Biochemist: The target is a DUF305 domain-containing protein from Geodermatophilaceae, and the binder is a nanobody.

Target sequence: MILGDELRELPGPQHDGGPDTAADLRKMALHLETAAVLEMKARRTTDPAQVATLRRRAEQRRRQAARLRARLAASGAAVPGPVRSR

Starting nanobody: EVQLVESGGGLVQPGGSLRLSCAASGFLFLFYAMSWVRQAPGKGLEWVATILELTGITDYVDSVKGRFTISRDNAKKSLYLQMNSLRAEDTAVYYCAKGNLWRGYYAFDYRGQGTLVTVSS

Co-folded model of the target and the binder:
């Protein structure tokens, strides 16, 4: 079984309290890194069903990153993102 | 403006070692995968290695596994490639590349001007 969470989330700030922009940025980046690892595994896998599963899970992680990016942008934070459309 | 400046290339005999460095500026280094890519004379670009900062995951093209080690230092905004047991086939211009994980694992937005590594007797 290839788990989407085989990459461990790094420890974030140990704070109670309101929104933490640094924590959200870290979570967004971790989702993107996890998607990248799933893509690496898909390139090395020959079973078409497993390739499809790995790429679907990567897409799910990118969607989570996009939700975090949208939340951060709404709060006024400068965030890294996709190449702007043409 | 994104800047990537490679250094550490040179002439080395087979079996030798080199350490490449890349100084990065103009972007939030933490949020980007960083890679080394290379171009042998008369050939296209070949991906060599990638490092992911937050997970610490690294990956290499098969031909360099066990000989090359990629690393990064976020405080110095620097990327490194330790190259051991060099072979003639490793002769190439080596480029530091800023990835964009939104576009996929191997995609990159920028590369530097490169540093030449020549492995020859």
């Amino acid at each position: 079984m290839i788990l989407g969470d085989e990459l461990r989330e790094l420890p974030g700030p140990q704070h109670d309290g309101g929104p933490d922009t640094a924590a959200d940025l870290r979570k967004m980046a971790l989702h993107l890194e996890t998607a990248a690892v799933l893509e690496m595994k898909a390139r090395r896998t020959t079973d078409p069903a497993q390739v499809a599963t790995l790429r679907r899970r990567a897409e799910q992680r990118r969607r989570q990153a996009a939700r975090l990016r949208a939340r951060l942008a709404a709060s006024g934070a400068a965030v890294p993102g996709p190449v702007r459309s043409r | 403006e994104v800047q990537l400046v490679e250094s550490g290339g040179g002439l080395v005999q087979p079996g030798g070692s080199l350490r490449l460095s890349c100084a990065a500026s103009g972007f939030l280094f933490l949020f980007y995968a960083m890679s080394w890519v290379r171009q042998a004379p008369g050939k296209g670009l070949e991906w060599v290695a990638t490092i992911l900062e937050l997970t610490g995951i690294t990956d290499y093209v098969d031909s360099v596994k066990g000989r090359f080690t990629i690393s990064r230092d976020n405080a110095k905004k620097s990327l490194y490639l330790q190259m051991n047991s060099l072979r003639a086939e490793d002769t190439a211009v080596y480029y530091c590349a800023k990835g964009n994980l939104w576009r996929g694992y191997y995609a990159f937005d920028y590369r530097g001007q490169g540093t030449l590594v020549t492995v020859s007797s």

How does the starting design sit?

Structural biologist: The structures and binding effects here are all computed, not measured. Numbering runs sequentially along each chain, with no antibody scheme.

The nanobody lies along a target helix. In CDR2, the backbones of Glu53, Leu54 and Thr55, and the Thr55 side chain, hydrogen-bond to target Glu33, while Asp59 forms a salt bridge with target Arg44. Phe31 in CDR1 rests on target Leu25 and Ala29. In CDR3, Leu101 meets target Leu32 and Glu33, Tyr105 covers target Ala36 and Met40, and Trp102 reaches from target Met28 and Leu32 to Ala65, Ala66 and Arg69.

Biochemist: What happens with Leu52Asn and Leu54Tyr in CDR2?

Structural biologist: That mutant is a far poorer predicted binder. Originally Leu52 touches target Glu33, and Leu54 lies against target Arg26, Ala29, Leu30 and Glu33. The mutant cannot be placed reliably. Added polarity at 52 or bulk at 54 may spoil the fit, but the effects cannot be separated.

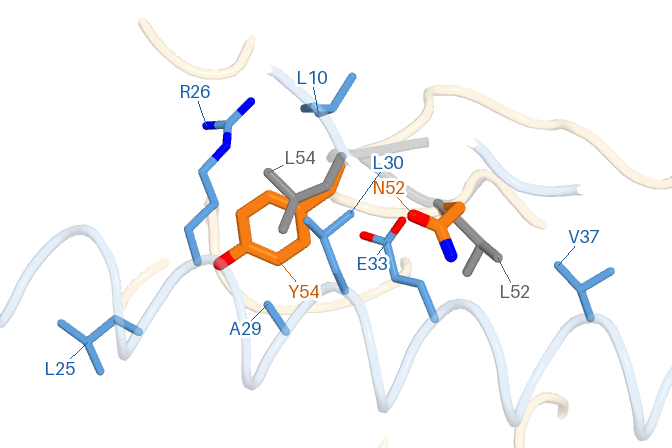
Leu52Asn and Leu54Tyr laid onto the baseline pose near target Ala29, Leu30 and Glu33, with old side chains gray, new ones orange and target residues blue. Each close-up shows one of several predicted models, with close polar atoms joined by dashes; some don't hold up in repeat predictions, and the text doesn't count them.

Biochemist: And Leu54Asn with Leu101Ile and Trp102Gln in CDR3?

Structural biologist: Predicted binding is much weaker, again without a trustworthy pose. Polar amides replace Leu54 and Trp102, which both cover hydrophobic target surface, and the branching changes beside target Leu32. Lost nonpolar packing is a plausible cause.

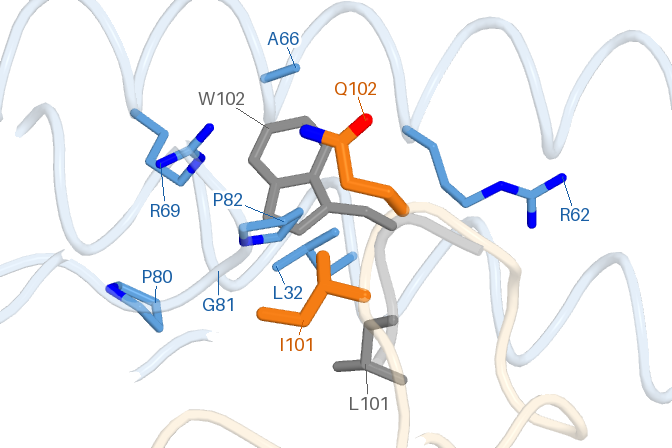
Trp102Gln and Leu101Ile with target Leu32, Ala66 and Arg69.

Biochemist: What about Thr55Phe in CDR2?

Structural biologist: It is predicted to impair binding. The ring lies across target Leu30, Glu33, Thr34 and Val37, and the backbone bond to Glu33 survives, but the hydroxyl's hydrogen bond is gone. The pose moves, taking binder Ile57 from target Val37 to Met40. Extra packing apparently cannot compensate.

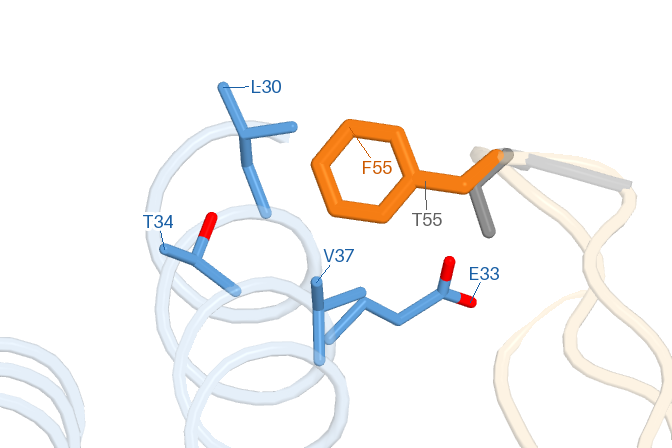
Thr55Phe near target Glu33, Thr34 and Val37, with the old binder laid onto the new pose.

Biochemist: How do Leu30Ile and Phe31Trp in CDR1 fare?

Structural biologist: They give a predicted gain and become the baseline. Trp31 keeps phenylalanine's contacts with target Leu25 and Ala29 and adds Leu7, Leu10 and Pro80. Ile30 only grazes target Glu6 and Leu7, where leucine has no stable contact. Elsewhere, binder Leu52 gains target Ala36 and Met40, and binder Asp59 pairs with target Arg43. The larger ring may help by spanning helix and loop, though neither mutation is isolated.

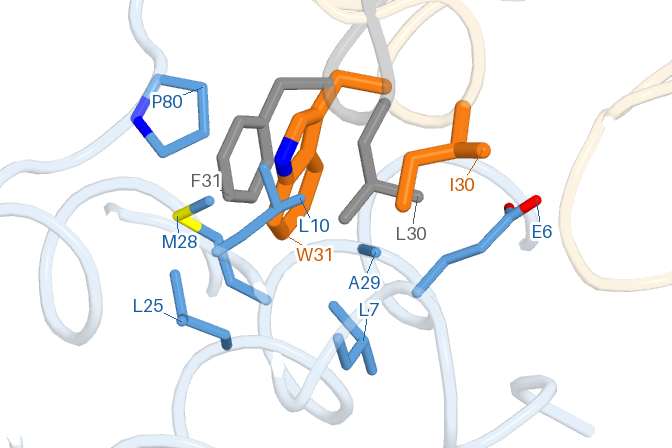
Phe31Trp and Leu30Ile with target Leu7, Leu10, Leu25 and Ala29.

Biochemist: Suppose those are reversed, Ile30Leu and Trp31Phe, alongside Trp102Tyr.

Structural biologist: The combination is predicted to be deleterious. Phe31 lets go of target Leu7 and Leu10. In an altered pose, Tyr102 touches target Leu32, Gly81 and Pro82 but misses Met28, Ala65, Ala66 and Arg69. Either smaller ring could contribute.

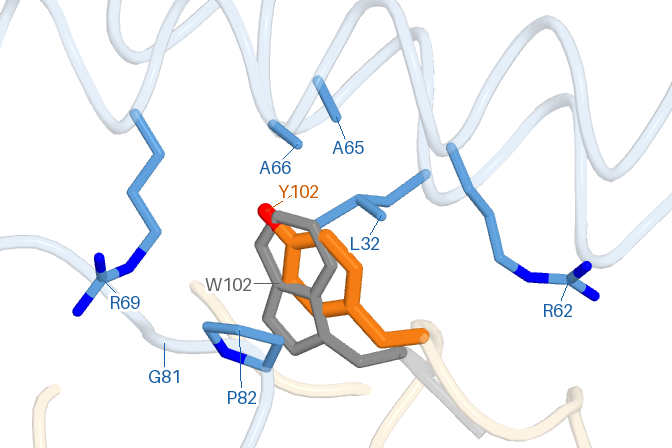
Trp102Tyr with target Leu32, Ala65, Ala66 and Arg69.

Biochemist: What does Tyr32Phe in CDR1 do?

Structural biologist: It is predicted to be neutral, so the baseline stands. The pose adjusts, but neither ring holds a lasting target contact, suggesting that the hydroxyl matters little here.

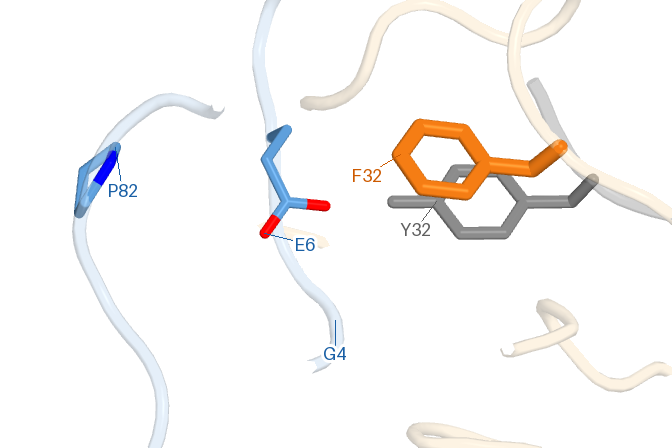
Tyr32Phe with target Gly4, Glu6 and Pro82.

Biochemist: And Ile30Leu, Glu53Gly and Asn100Asp, one in each CDR?

Structural biologist: This is a better predicted binder, and all three carry forward. Leu30 now settles against target Glu6 and Leu7. Gly53 preserves the backbone hydrogen bond to target Glu33. Asn100 skims target Pro82 and Val83, whereas Asp100 has no regular partner. Removing a negative charge near target Glu33 might ease repulsion, but the credit belongs to the set.

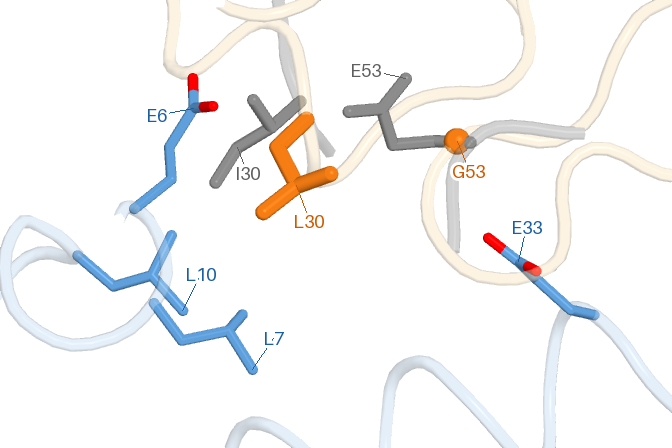
Ile30Leu and Glu53Gly with target Glu6, Leu7 and Glu33.

Biochemist: What about Tyr105Pro in CDR3?

Structural biologist: Predicted binding is stronger, and Pro105 joins the baseline. Like tyrosine, it sits against target Ala36, Glu39 and Met40, although it gives up a hydrogen bond to target Arg43. Binder Lys65 also no longer lies close to that arginine. Proline may stiffen the loop in a suitable shape, and separating like charges could help.

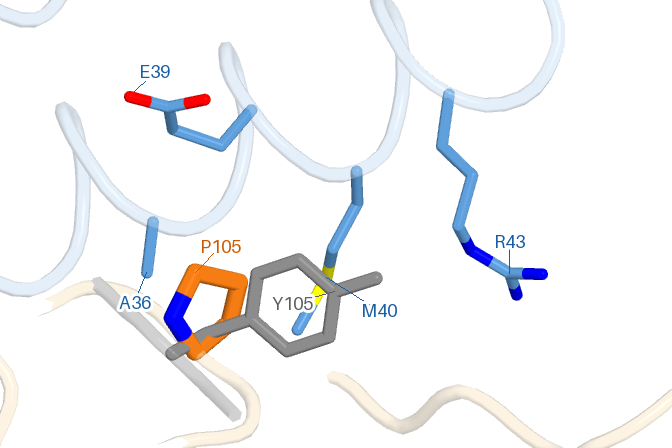
Tyr105Pro with target Ala36, Glu39, Met40 and Arg43.

Biochemist: Back in CDR2, how does Thr55Asn compare?

Structural biologist: Predicted binding is essentially unchanged, and threonine stays. Asparagine keeps both the backbone and side-chain hydrogen bonds to target Glu33 and adds some packing there. Together with the phenylalanine mutant, this suggests a preference for a small hydrogen-bond donor.

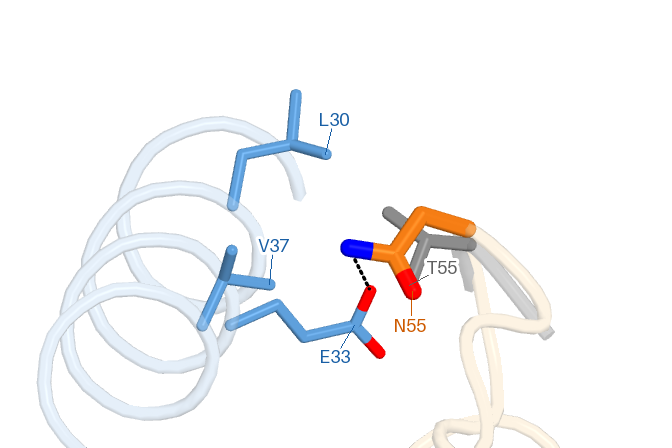
Thr55Asn with target Leu30, Glu33 and Val37.

Biochemist: And Leu101Phe in CDR3?

Structural biologist: That brings a large predicted loss. Leucine fits against target Leu32 and Glu33; phenylalanine keeps Leu32 but trades Glu33 for Met28, Ala29 and Pro80. Its neighbor Trp102 loses target Ala66 and hydrogen-bonds to the target's Pro80 backbone. The ring may be too bulky to leave Trp102 properly seated.

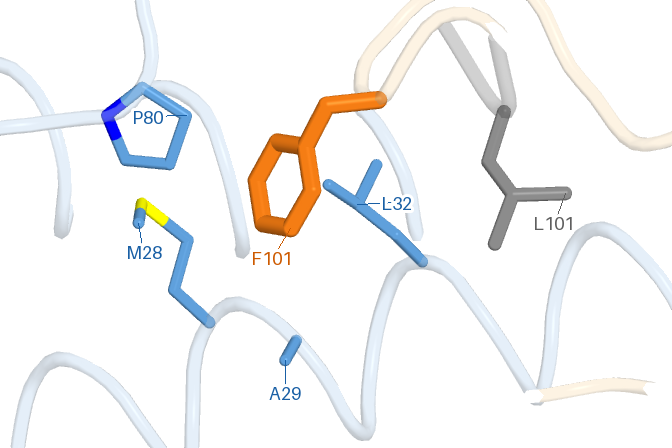
Leu101Phe near target Met28, Ala29 and Leu32, with the old binder laid onto the new pose.

Biochemist: What comes of Asp109Ser, further along CDR3?

Structural biologist: There is no clear predicted change, and it is not kept. Although the nanobody repositions, neither side chain engages the target consistently.

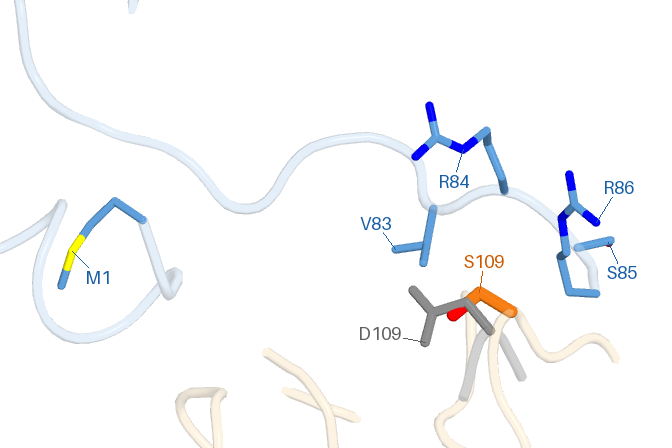
Asp109Ser with target Met1, Val83 and Arg84.

Biochemist: How about Trp31Leu, Asp100Gly and Pro105Leu together?

Structural biologist: They are predicted to impair binding severely. In this baseline Trp31 contacts target Leu3, Arg8, Arg26 and Ala29, while Leu31 reaches only target Pro80. Position 100 remains unengaged. Leu105 retains target Ala36 and Met40 but exchanges packing on Glu39 for a backbone hydrogen bond. Lost aromatic surface and a looser CDR3 are both possible causes.

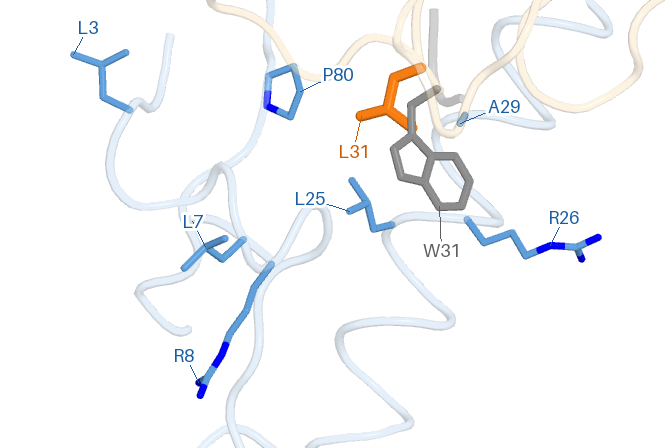
Trp31Leu with target Leu3, Arg8, Arg26, Ala29 and Pro80.

Biochemist: And Trp31Phe with Tyr106Asp in CDR3?

Structural biologist: The pair is predicted to be neutral, leaving the baseline in place. With the pose shifted, Phe31 touches target Leu25, Arg26 and Ala29 but not Leu3 or Arg8. Asp106 replaces tyrosine's packing and hydrogen bond to target Arg43 with a salt bridge. Each may be harmless, or one may offset the other.

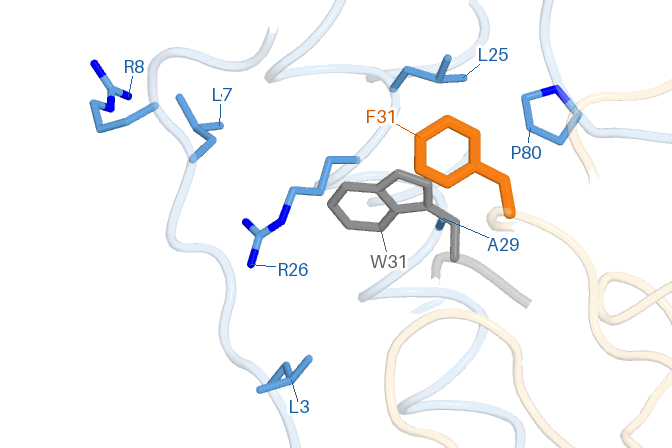
Trp31Phe with target Leu3, Arg8, Leu25, Arg26 and Ala29.

Biochemist: What does Leu52Arg do in CDR2?

Structural biologist: It makes a far poorer predicted binder. Leucine nestles against target Glu33, Ala36 and Met40, and no dependable pose emerges with arginine. Despite the nearby glutamate, this spot probably lacks room for a long, charged side chain.

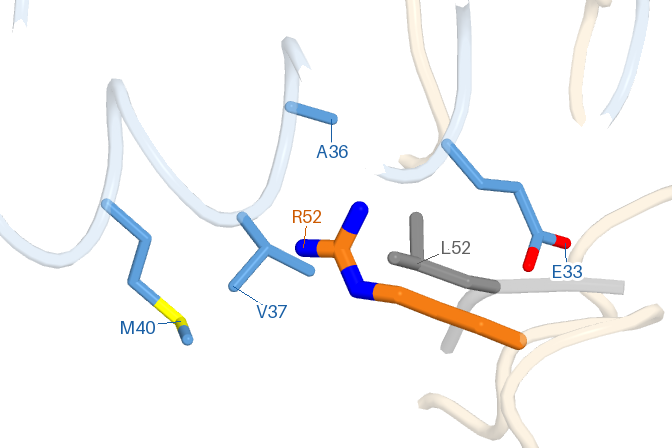
Leu52Arg with target Glu33, Ala36, Val37 and Met40.

Biochemist: And Leu28Asp in CDR1?

Structural biologist: Predicted binding stays about level, and leucine is retained. Aspartate drops the contact with Leu7 in a target loop, so that contact seems dispensable.

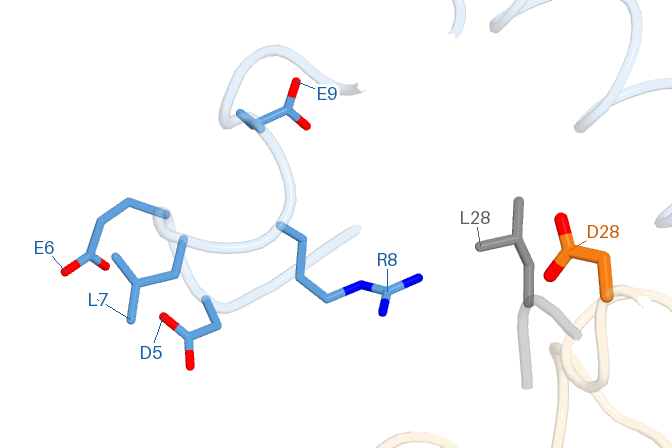
Leu28Asp with target Glu6, Leu7 and Arg8.

Biochemist: What about Lys98Val at the base of CDR3?

Structural biologist: It is predicted to be neutral and is not adopted. Unlike lysine, valine rests on target Val83, as binder Val2, Phe27 and Tyr32 now do. The contacts do not explain why this brings no benefit.

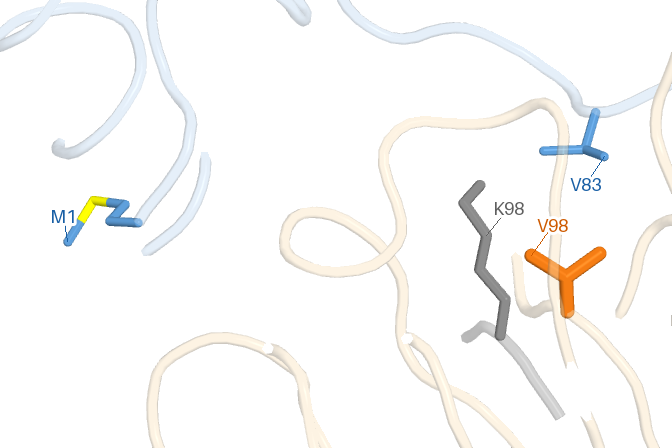
Lys98Val with target Met1 and Val83.

Biochemist: Suppose Leu52Arg is combined with Trp102Leu.

Structural biologist: The predicted loss is large, and the mutant has no credible placement. Leucine offers less surface than Trp102 for spanning target Met28, Leu32, Ala65, Ala66 and Arg69. However, Leu52Arg alone is already very damaging, so this says little about position 102.

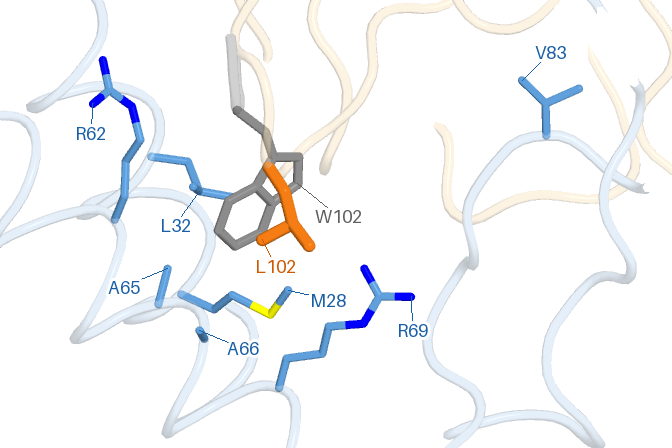
Trp102Leu with target Met28, Leu32, Ala66 and Arg69.

Biochemist: How does Pro105Ile fare?

Structural biologist: Predicted binding is weaker. Like leucine here, isoleucine keeps target Ala36 and Met40 and swaps packing against Glu39 for a backbone hydrogen bond. Since proline also outdoes tyrosine, its compact, constrained ring seems to matter more than hydrophobic bulk.

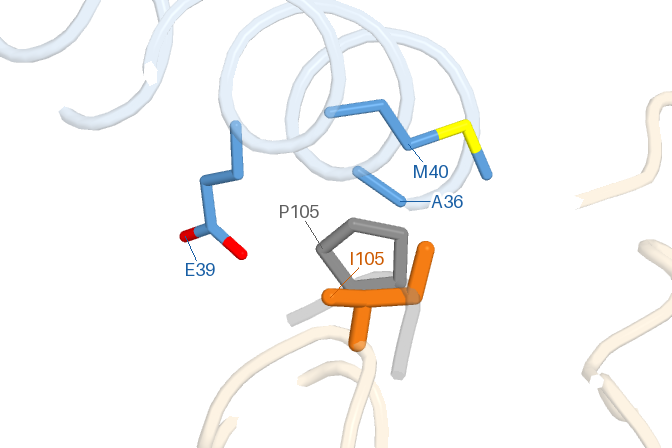
Pro105Ile with target Ala36, Glu39 and Met40.

Biochemist: And Tyr32Leu with Trp102Asp?

Structural biologist: That is predicted to be strongly deleterious. Leu32 in the binder loses tyrosine's faint contacts with target Met1 and Pro80. In a changed pose, Asp102 makes a salt bridge with target Arg69 and a backbone hydrogen bond to Arg62, but tryptophan's packing disappears. Polar links probably cannot replace it, although the mutations are not separated.

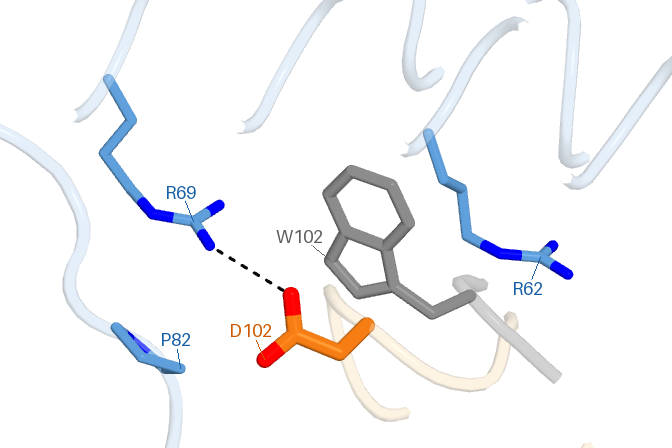
Trp102Asp near target Arg62 and Arg69, with the old binder laid onto the new pose.

Biochemist: Which design ranks best overall?

Structural biologist: The baseline carrying Phe31Trp, Glu53Gly, Asn100Asp and Tyr105Pro, with position 30 back at leucine. It is a far better predicted binder than the start, with a confidently modelled interface.

Its sequence: EVQLVESGGGLVQPGGSLRLSCAASGFLFLWYAMSWVRQAPGKGLEWVATILGLTGITDYVDSVKGRFTISRDNAKKSLYLQMNSLRAEDTAVYYCAKGDLWRGPYAFDYRGQGTLVTVSS

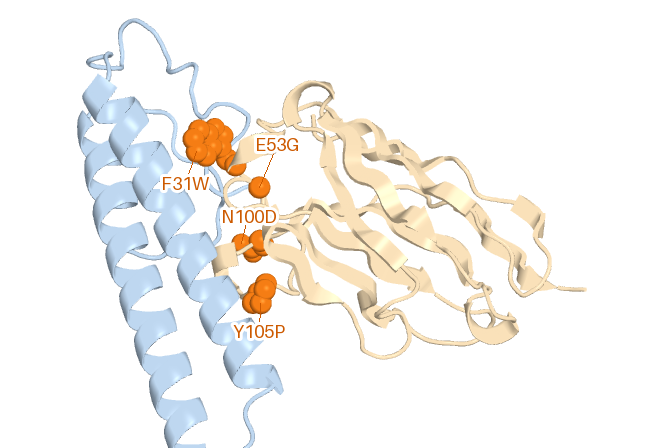
The final complex, with the target pale blue, the binder pale orange and side chains that differ from the start as orange spheres.

Biochemist: So what does this target want from a binder?

Structural biologist: The predictions favor a CDR2 backbone that hydrogen-bonds to target Glu33, supported by a small donor, threonine or asparagine, at binder position 55. Around it, they favor binder leucines at 52, 54 and 101, Trp102 spanning the target's helical surfaces, proline at 105 and an aromatic ring at 31. The evidence for 31, 54 and 102 comes only from combined mutations, as it does for Gly53 and Asp100. At the basic end of the site, binder Asp59 pairs with target Arg43 and Arg44, and binder position 106 offers Arg43 a polar partner.

They disfavor arginine at binder position 52, phenylalanine at 55 or 101, isoleucine at 105, and combinations that shrink Trp102. Positions 28, 32, 98 and 109 each tolerate a substitution without benefit. Fit along the target helix appears to matter more than simply adding contacts.